Side-chain recognition between a minibinder and a bacterial N-acetyltransferase

The target is a bacterial N-acetyltransferase, or possibly one domain of it, and the binder is a 68-residue minibinder that presents a series of β-strands.

Target sequence: MSEVVLVERFPGVEDYLRLRKAAGMHSFSQACAVRGLPKTVYGVHLSRDGEVVAMGRVVGDGGCFFLIVDIAVAPELQGQGLGKRIMGALDAWLRANVPPSAYVSLVADGDAKYLYEKFGFVESAPVAVNMEYIMGVDGSKSTSHLDTSGKPARDH

Starting binder sequence: MELRIEDVEGVEVKRKYKFENIEALIIEVGDVDIYFIYDYKTGILDIIVSRYVGNWQEWEEYKIKIPQ

Predicted complex (target, then binder):
Amino acid sequence: MSEVVLVERFPGVEDYLRLRKAAGMHSFSQACAVRGLPKTVYGVHLSRDGEVVAMGRVVGDGGCFFLIVDIAVAPELQGQGLGKRIMGALDAWLRANVPPSAYVSLVADGDAKYLYEKFGFVESAPVAVNMEYIMGVDGSKSTSHLDTSGKPARDH
Amino acid sequence: MELRIEDVEGVEVKRKYKFENIEALIIEVGDVDIYFIYDYKTGILDIIVSRYVGNWQEWEEYKIKIPQ
């Protein structure tokens, strides 16, 4: 019987990129990951038999702005409450460490918002909306990741 | 020549990466991870010191131009 263990450290670059890809999330370059991961504010993962199978982290300035990013669960283990375990650890840390008035946010895709609502997050629309692009080569800016023409919703 | 760390108590090489113009070395000293990221196209060495203080992860970054 394989046991899933919570570790209060974010994964290394290789496991990070592997898990994002397996979960169908945007693929960051190794250059982005090598520079970004050491600048985590708080991160966790779930380990099964020494393998990273879920993760999540908080980034930000440590005072005013805290952003939850990189929530991912290995596809073969989805639907077993692992995302809730990750969010539970992040929520516990946030409640213990984030000063009053700080801004805590995330961007939810698809049905993931129902998980985050359990931890007190609400949609900010129409008061505010998330605005984004992906930085491309030579300073170009891409929004093609938002093109869902001819595709079903992610979890459908 | 490759930088080597031998017979230094408490220092562990966690990982080396080499991709495109980037070479990176990650070492661990106690609760501290140190990332050395060299971009041989620009000559910039980026050093990121990442550590745990209680259950916070904190970091500092230094950029050094290496003469050719």

The site on the target includes helical residues Val13, Glu14, Gln30, Val34 and Arg35, a loop running from Pro38 into the strand at Val41, and a patch around Phe66 and Trp93. All structures and effects described here are computed predictions, and none has been measured in a laboratory. Each mutant is built on and compared with the template, the best design up to that point.

1. The mutation p.Ile22Glu replaces an isoleucine in the binder's second strand that only grazes target Arg35. Predicted binding goes up relative to the template. Glu22 forms a salt bridge with Arg35, and this charge pairing probably explains the gain, although binder Tyr17 also adds contacts. The mutant becomes the template.

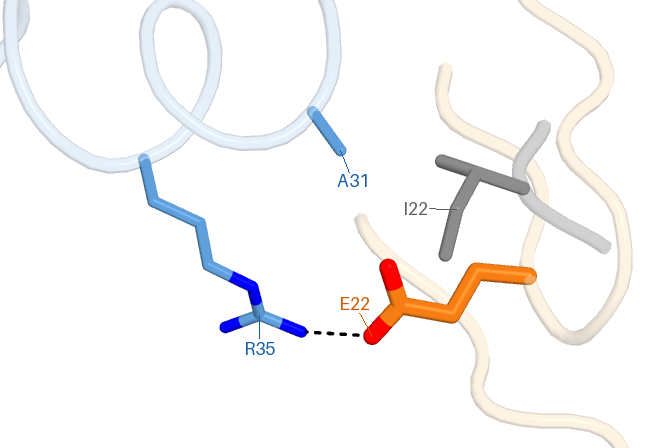
The p.Ile22Glu site near target Ala31 and Arg35, with the old side chain gray, the new one orange and target residues blue. Each close-up shows one of several predicted models, with close polar atoms joined by dashes; only those that persist from model to model count as bonds in the text.

2. In the fifth strand, p.Trp56Ile removes a tryptophan that lies against target Val41, Gly62, Phe66, Trp93 and Asn97 and hydrogen-bonds to the last. It is predicted to render the binder far less potent at binding. Isoleucine merely brushes Trp93 and Asn97, and binder Asn55 loses its hold on Trp93. A small branched chain apparently cannot cover the patch that the indole spans, and Trp56 stays.

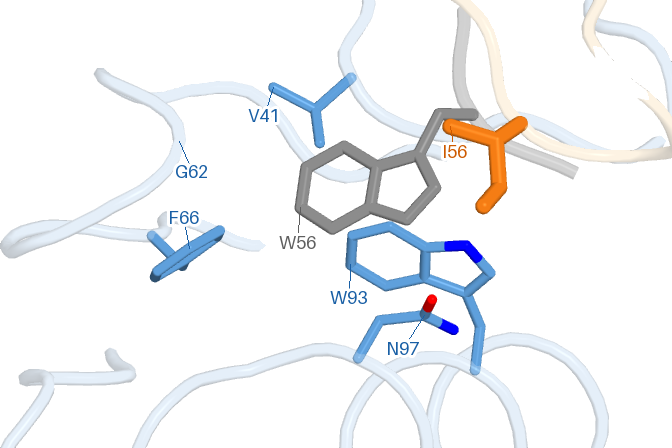
The p.Trp56Ile site with target Val41, Gly62, Phe66, Trp93 and Asn97.

3. In the first strand, p.Arg15Tyr replaces an arginine resting against target Glu14. The predicted effect is stronger binding. Tyr15 contacts target Val13, Glu14 and Gln30 and hydrogen-bonds to Gln30, while binder Tyr17 leaves Val13 and Glu14 and bonds to the backbone of target Ala31. The new ring seems to bridge two helical stretches of the site, and it is carried forward.

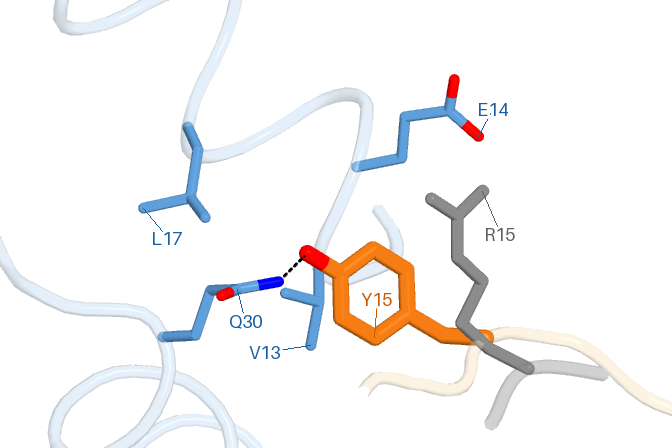
The p.Arg15Tyr site with target Val13, Glu14, Leu17 and Gln30.

4. The pair p.Tyr15Val and p.Glu22Leu replaces that bridging tyrosine and the glutamate paired with target Arg35. Modelled binding falls sharply. Val15 scarcely reaches target Glu14, and Leu22 only skims Ala31 and Arg35. Both aliphatic side chains forfeit polar bonds, but this mutant cannot apportion the loss between them. The template is unchanged.

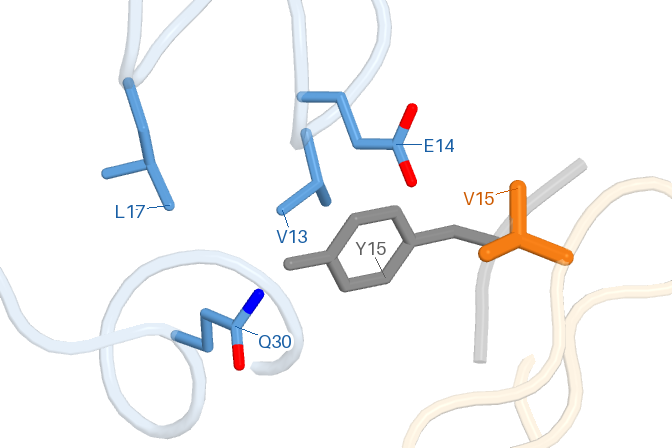
The p.Tyr15Val site with target Val13, Glu14, Leu17 and Gln30.

5. The mutation p.Trp59Asp exchanges a fifth-strand tryptophan lying against target Pro38 and Lys39. In the prediction, it leaves the binder about as potent as before. Asp59 gives up Pro38 but forms a salt bridge with Lys39, so charge pairing may offset the lost packing. The template keeps Trp59.

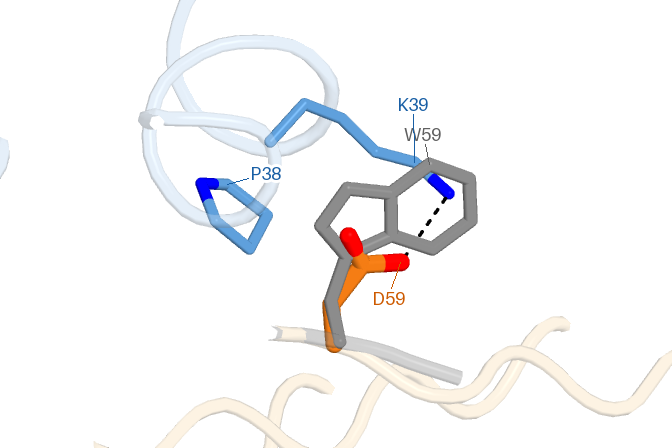
The p.Trp59Asp site with target Pro38 and Lys39.

6. The single mutation p.Tyr15Ala removes the ring that touches target Val13, Glu14 and Gln30. The expected effect is much weaker binding. Ala15 makes no lasting contact, and the return of binder Tyr17 to Val13 and Glu14 evidently does not compensate. Tyr15 is retained.

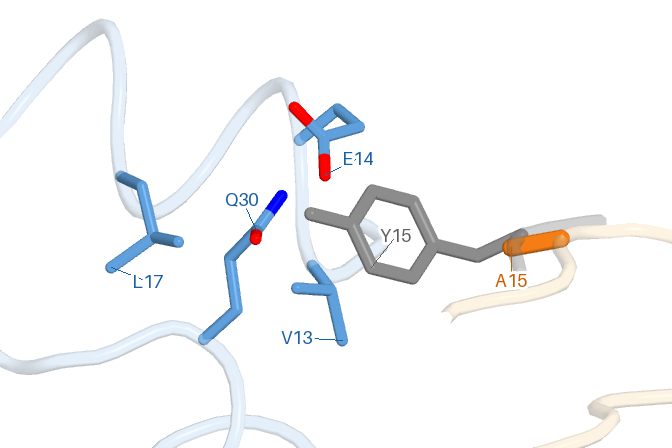
The p.Tyr15Ala site with target Val13, Glu14, Leu17 and Gln30.

7. With p.Tyr15Ile, a branched hydrocarbon replaces the same tyrosine and its hydrogen bond to target Gln30. Computed binding drops steeply. Ile15 reaches only target Val13, which suggests that hydrophobic character is insufficient without the tyrosine's length and hydroxyl. The template stands.

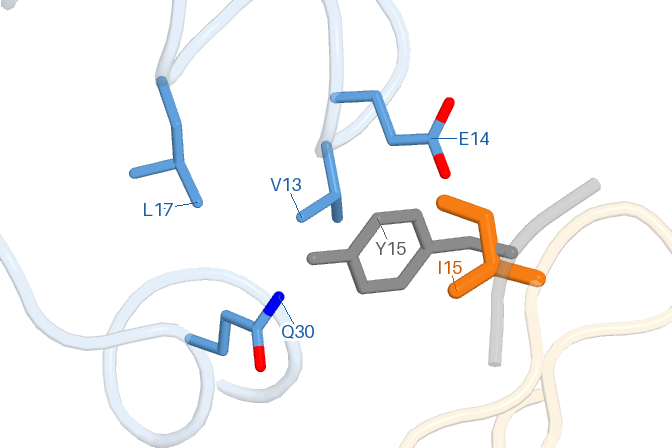
The p.Tyr15Ile site with target Val13, Glu14, Leu17 and Gln30.

8. Further along the first strand, p.Tyr17Thr replaces a tyrosine that contacts target Gln30 and Val34 and hydrogen-bonds to the Ala31 backbone. It is predicted to make the binder less potent. Thr17 keeps only Gln30, probably being too short to reach the other two, and binder Tyr15 loses its packing against Gln30. Tyr17 stays.

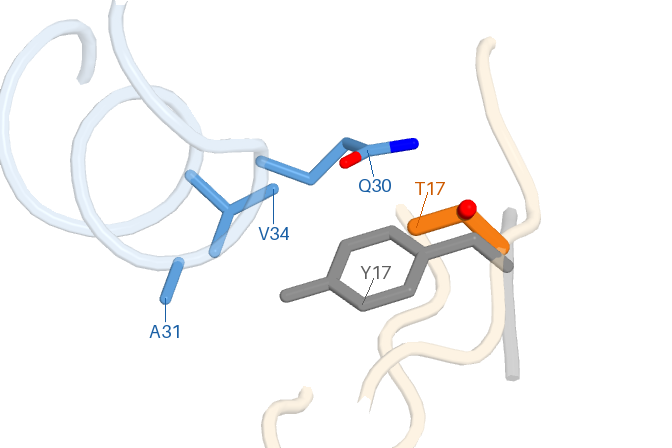
The p.Tyr17Thr site with target Gln30, Ala31 and Val34.

9. The mutation p.Tyr15Glu puts a carboxylate in place of the ring spanning target Val13, Glu14 and Gln30. Binding is expected to become far weaker. Glu15 touches Val13 and hydrogen-bonds to the backbone of Val13 and Glu14, but it misses Gln30 and sits near the negative charge of Glu14. Repulsion and lost reach plausibly outweigh the new bonds, and the template keeps its tyrosine.

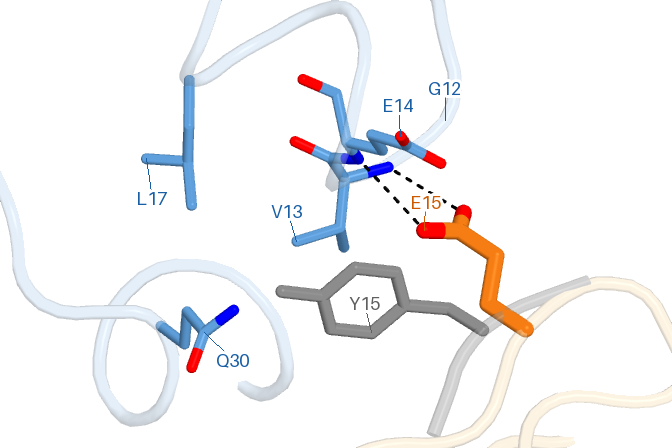
The p.Tyr15Glu site with target Gly12, Val13, Glu14, Leu17 and Gln30.

10. In the fifth strand, p.Gln57Ala shortens a glutamine that rests on target Thr40 and hydrogen-bonds to the backbone of Leu37 and Pro38. Predicted binding goes down. Ala57 retains only the main-chain hydrogen bond to target Val41, so the side-chain amide appears to add a useful grip on the loop. Gln57 is kept.

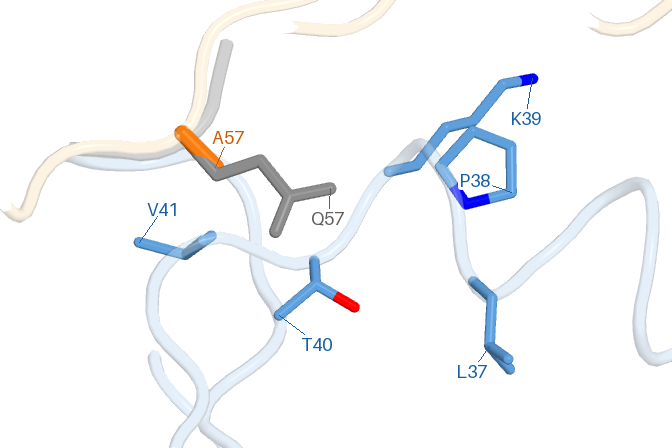
The p.Gln57Ala site with target Leu37, Pro38, Lys39, Thr40 and Val41.

11. The pair p.Ile48Ser and p.Trp59Glu changes a fourth-strand isoleucine touching target Pro38 and the tryptophan against Pro38 and Lys39. Together they are predicted to render the binder less potent. Both new residues still touch Pro38, and Glu59 forms a salt bridge with Lys39, but binder Tyr17 and Ser50 lose hydrogen bonds to the target backbone. Reduced nonpolar bulk around the proline may matter, though neither mutation is isolated. Neither is adopted.

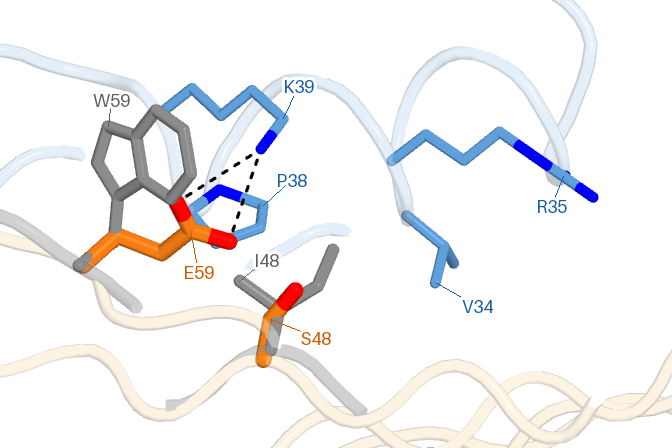
The p.Trp59Glu and p.Ile48Ser sites with target Val34, Arg35, Pro38 and Lys39.

12. The pair p.Phe19Glu and p.Ile26Val changes a first-strand phenylalanine with no stable target contact in the template and a second-strand isoleucine that grazes target Val13 and Val34. Binding is predicted to get stronger. Glu19 hydrogen-bonds to target Gln30, Val26 lightly touches Val34, and binder Tyr52 gains a bond to the backbone of target Phe10, while Tyr17 loses its bond to Ala31. The new polar contacts may be responsible, but neither mutation can be credited alone. Both enter the template.

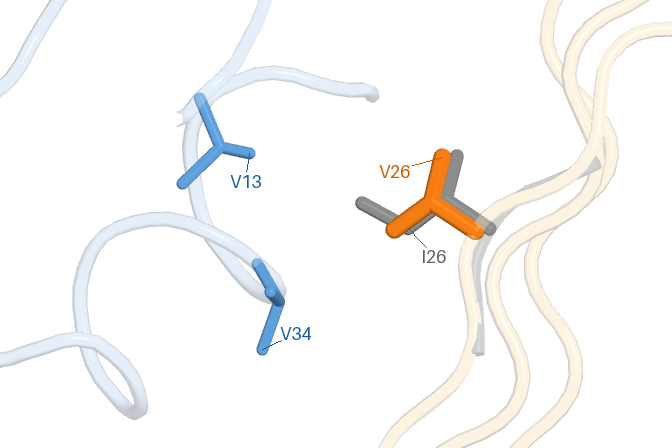
The p.Ile26Val site with target Val13 and Val34.

13. The pair p.Tyr17Arg and p.Ile48Tyr replaces the ring against target Gln30 and Val34 and the isoleucine against Pro38. Computed binding falls far below the template's. Tyr48 contacts target Arg35, Pro38 and Lys39 and hydrogen-bonds to Arg35, yet Arg17 hardly meets Gln30, and binder Glu22 loses its salt bridge to Arg35. The added contacts seem not to repay those lost, although the two mutations cannot be separated. The template is unchanged.

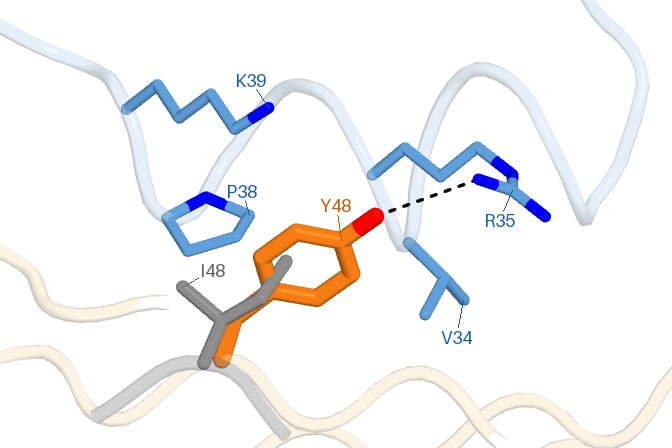
The p.Ile48Tyr site with target Val34, Arg35, Pro38 and Lys39.

14. In the third strand, p.Tyr35Thr replaces a tyrosine lying over target Val34 and Pro38. It is predicted to make the binder neither more nor less potent. Thr35 keeps Val34 and releases Pro38, perhaps at little cost because binder Ile48 and Ser50 still cover the proline. The template retains Tyr35.

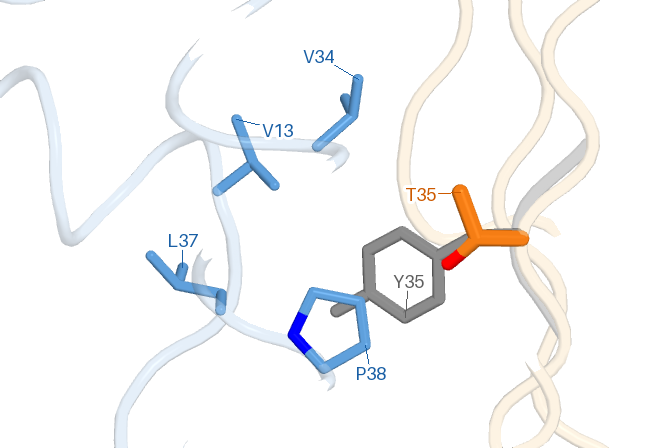
The p.Tyr35Thr site with target Val13, Val34, Leu37 and Pro38.

15. Also in the third strand, p.Asp33Glu lengthens an acidic residue that has no persistent contact with the target. Binding is expected to stay about the same. Glu33 finds no partner either, which probably explains the indifference, and it is not carried forward.

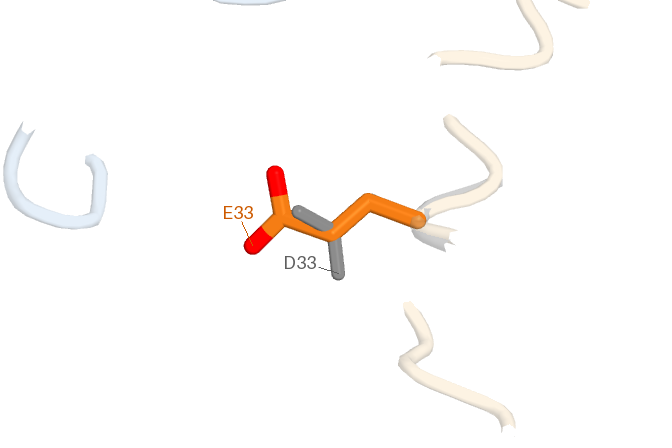
The p.Asp33Glu site, with no target residue near enough to be drawn.

16. The pair p.Asn55Phe and p.Gln57Asn changes a loop asparagine, which lies against target Trp93 and bonds to it through the binder's backbone, and the glutamine that grips target Leu37 and Pro38. Modelled binding declines. Phe55 keeps the backbone bond but rests on target Glu8 instead, while Asn57 trades the Leu37 hydrogen bond for one to the Thr40 backbone. Either shift could account for the loss, and neither mutation is kept.

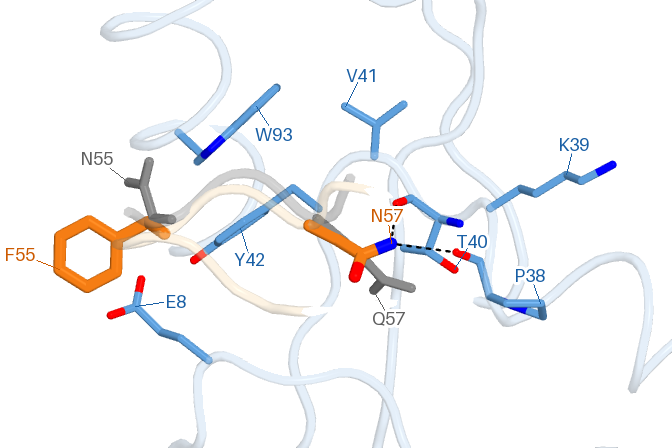
The p.Gln57Asn and p.Asn55Phe sites with target Glu8, Pro38 through Tyr42, and Trp93.

17. The mutation p.Asn55Ile changes only the loop asparagine beside target Trp93. It renders the binder less potent in the prediction. Ile55 touches target Glu8, Tyr42 and Trp93 but loses the backbone hydrogen bond. Binder Trp56 and Gln57 also lose their bonds to target Asn97 and Val41, respectively, suggesting that the branched residue distorts the loop and adjoining strand. Asn55 stays.

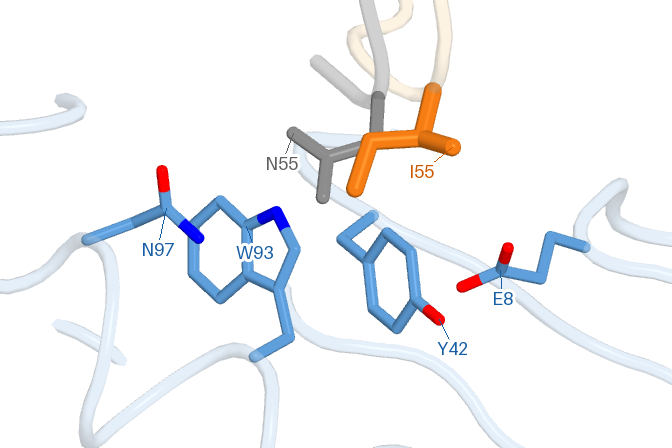
The p.Asn55Ile site with target Glu8, Tyr42, Trp93 and Asn97.

The best design of the series is mutant 12, carrying p.Arg15Tyr, p.Phe19Glu, p.Ile22Glu and p.Ile26Val. Its predicted binding is far better than the starting binder's, and its interface is modelled with confidence.

Final binder sequence: MELRIEDVEGVEVKYKYKEENEEALVIEVGDVDIYFIYDYKTGILDIIVSRYVGNWQEWEEYKIKIPQ

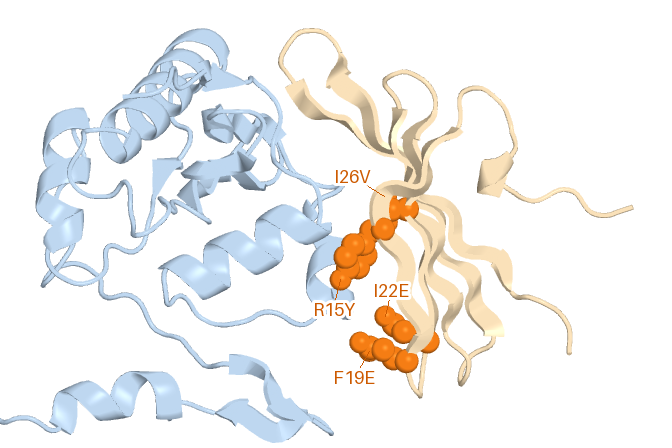
The whole final complex, with the target pale blue, the binder pale orange and side chains that differ from the start as orange spheres.

The predictions favor a binder with two aromatic anchors: Tyr15, reaching from target Val13 and Glu14 to Gln30, and Trp56, covering the patch around target Phe66 and Trp93. Supporting them are a tyrosine at binder position 17 against target Gln30 and Val34, a glutamate at 22 opposite target Arg35, an asparagine in the loop at 55, and a glutamine at 57 to bond with the target backbone. Binder Glu19 and Val26 are favored as a pair, and the case for Ile48 rests only on double mutants. Binder positions 33, 35 and 59 tolerate the single substitutions tried. The predictions argue against shrinking either anchor, placing an acid at 15 beside target Glu14, or adding nonpolar contacts at 55 at the expense of nearby hydrogen bonds.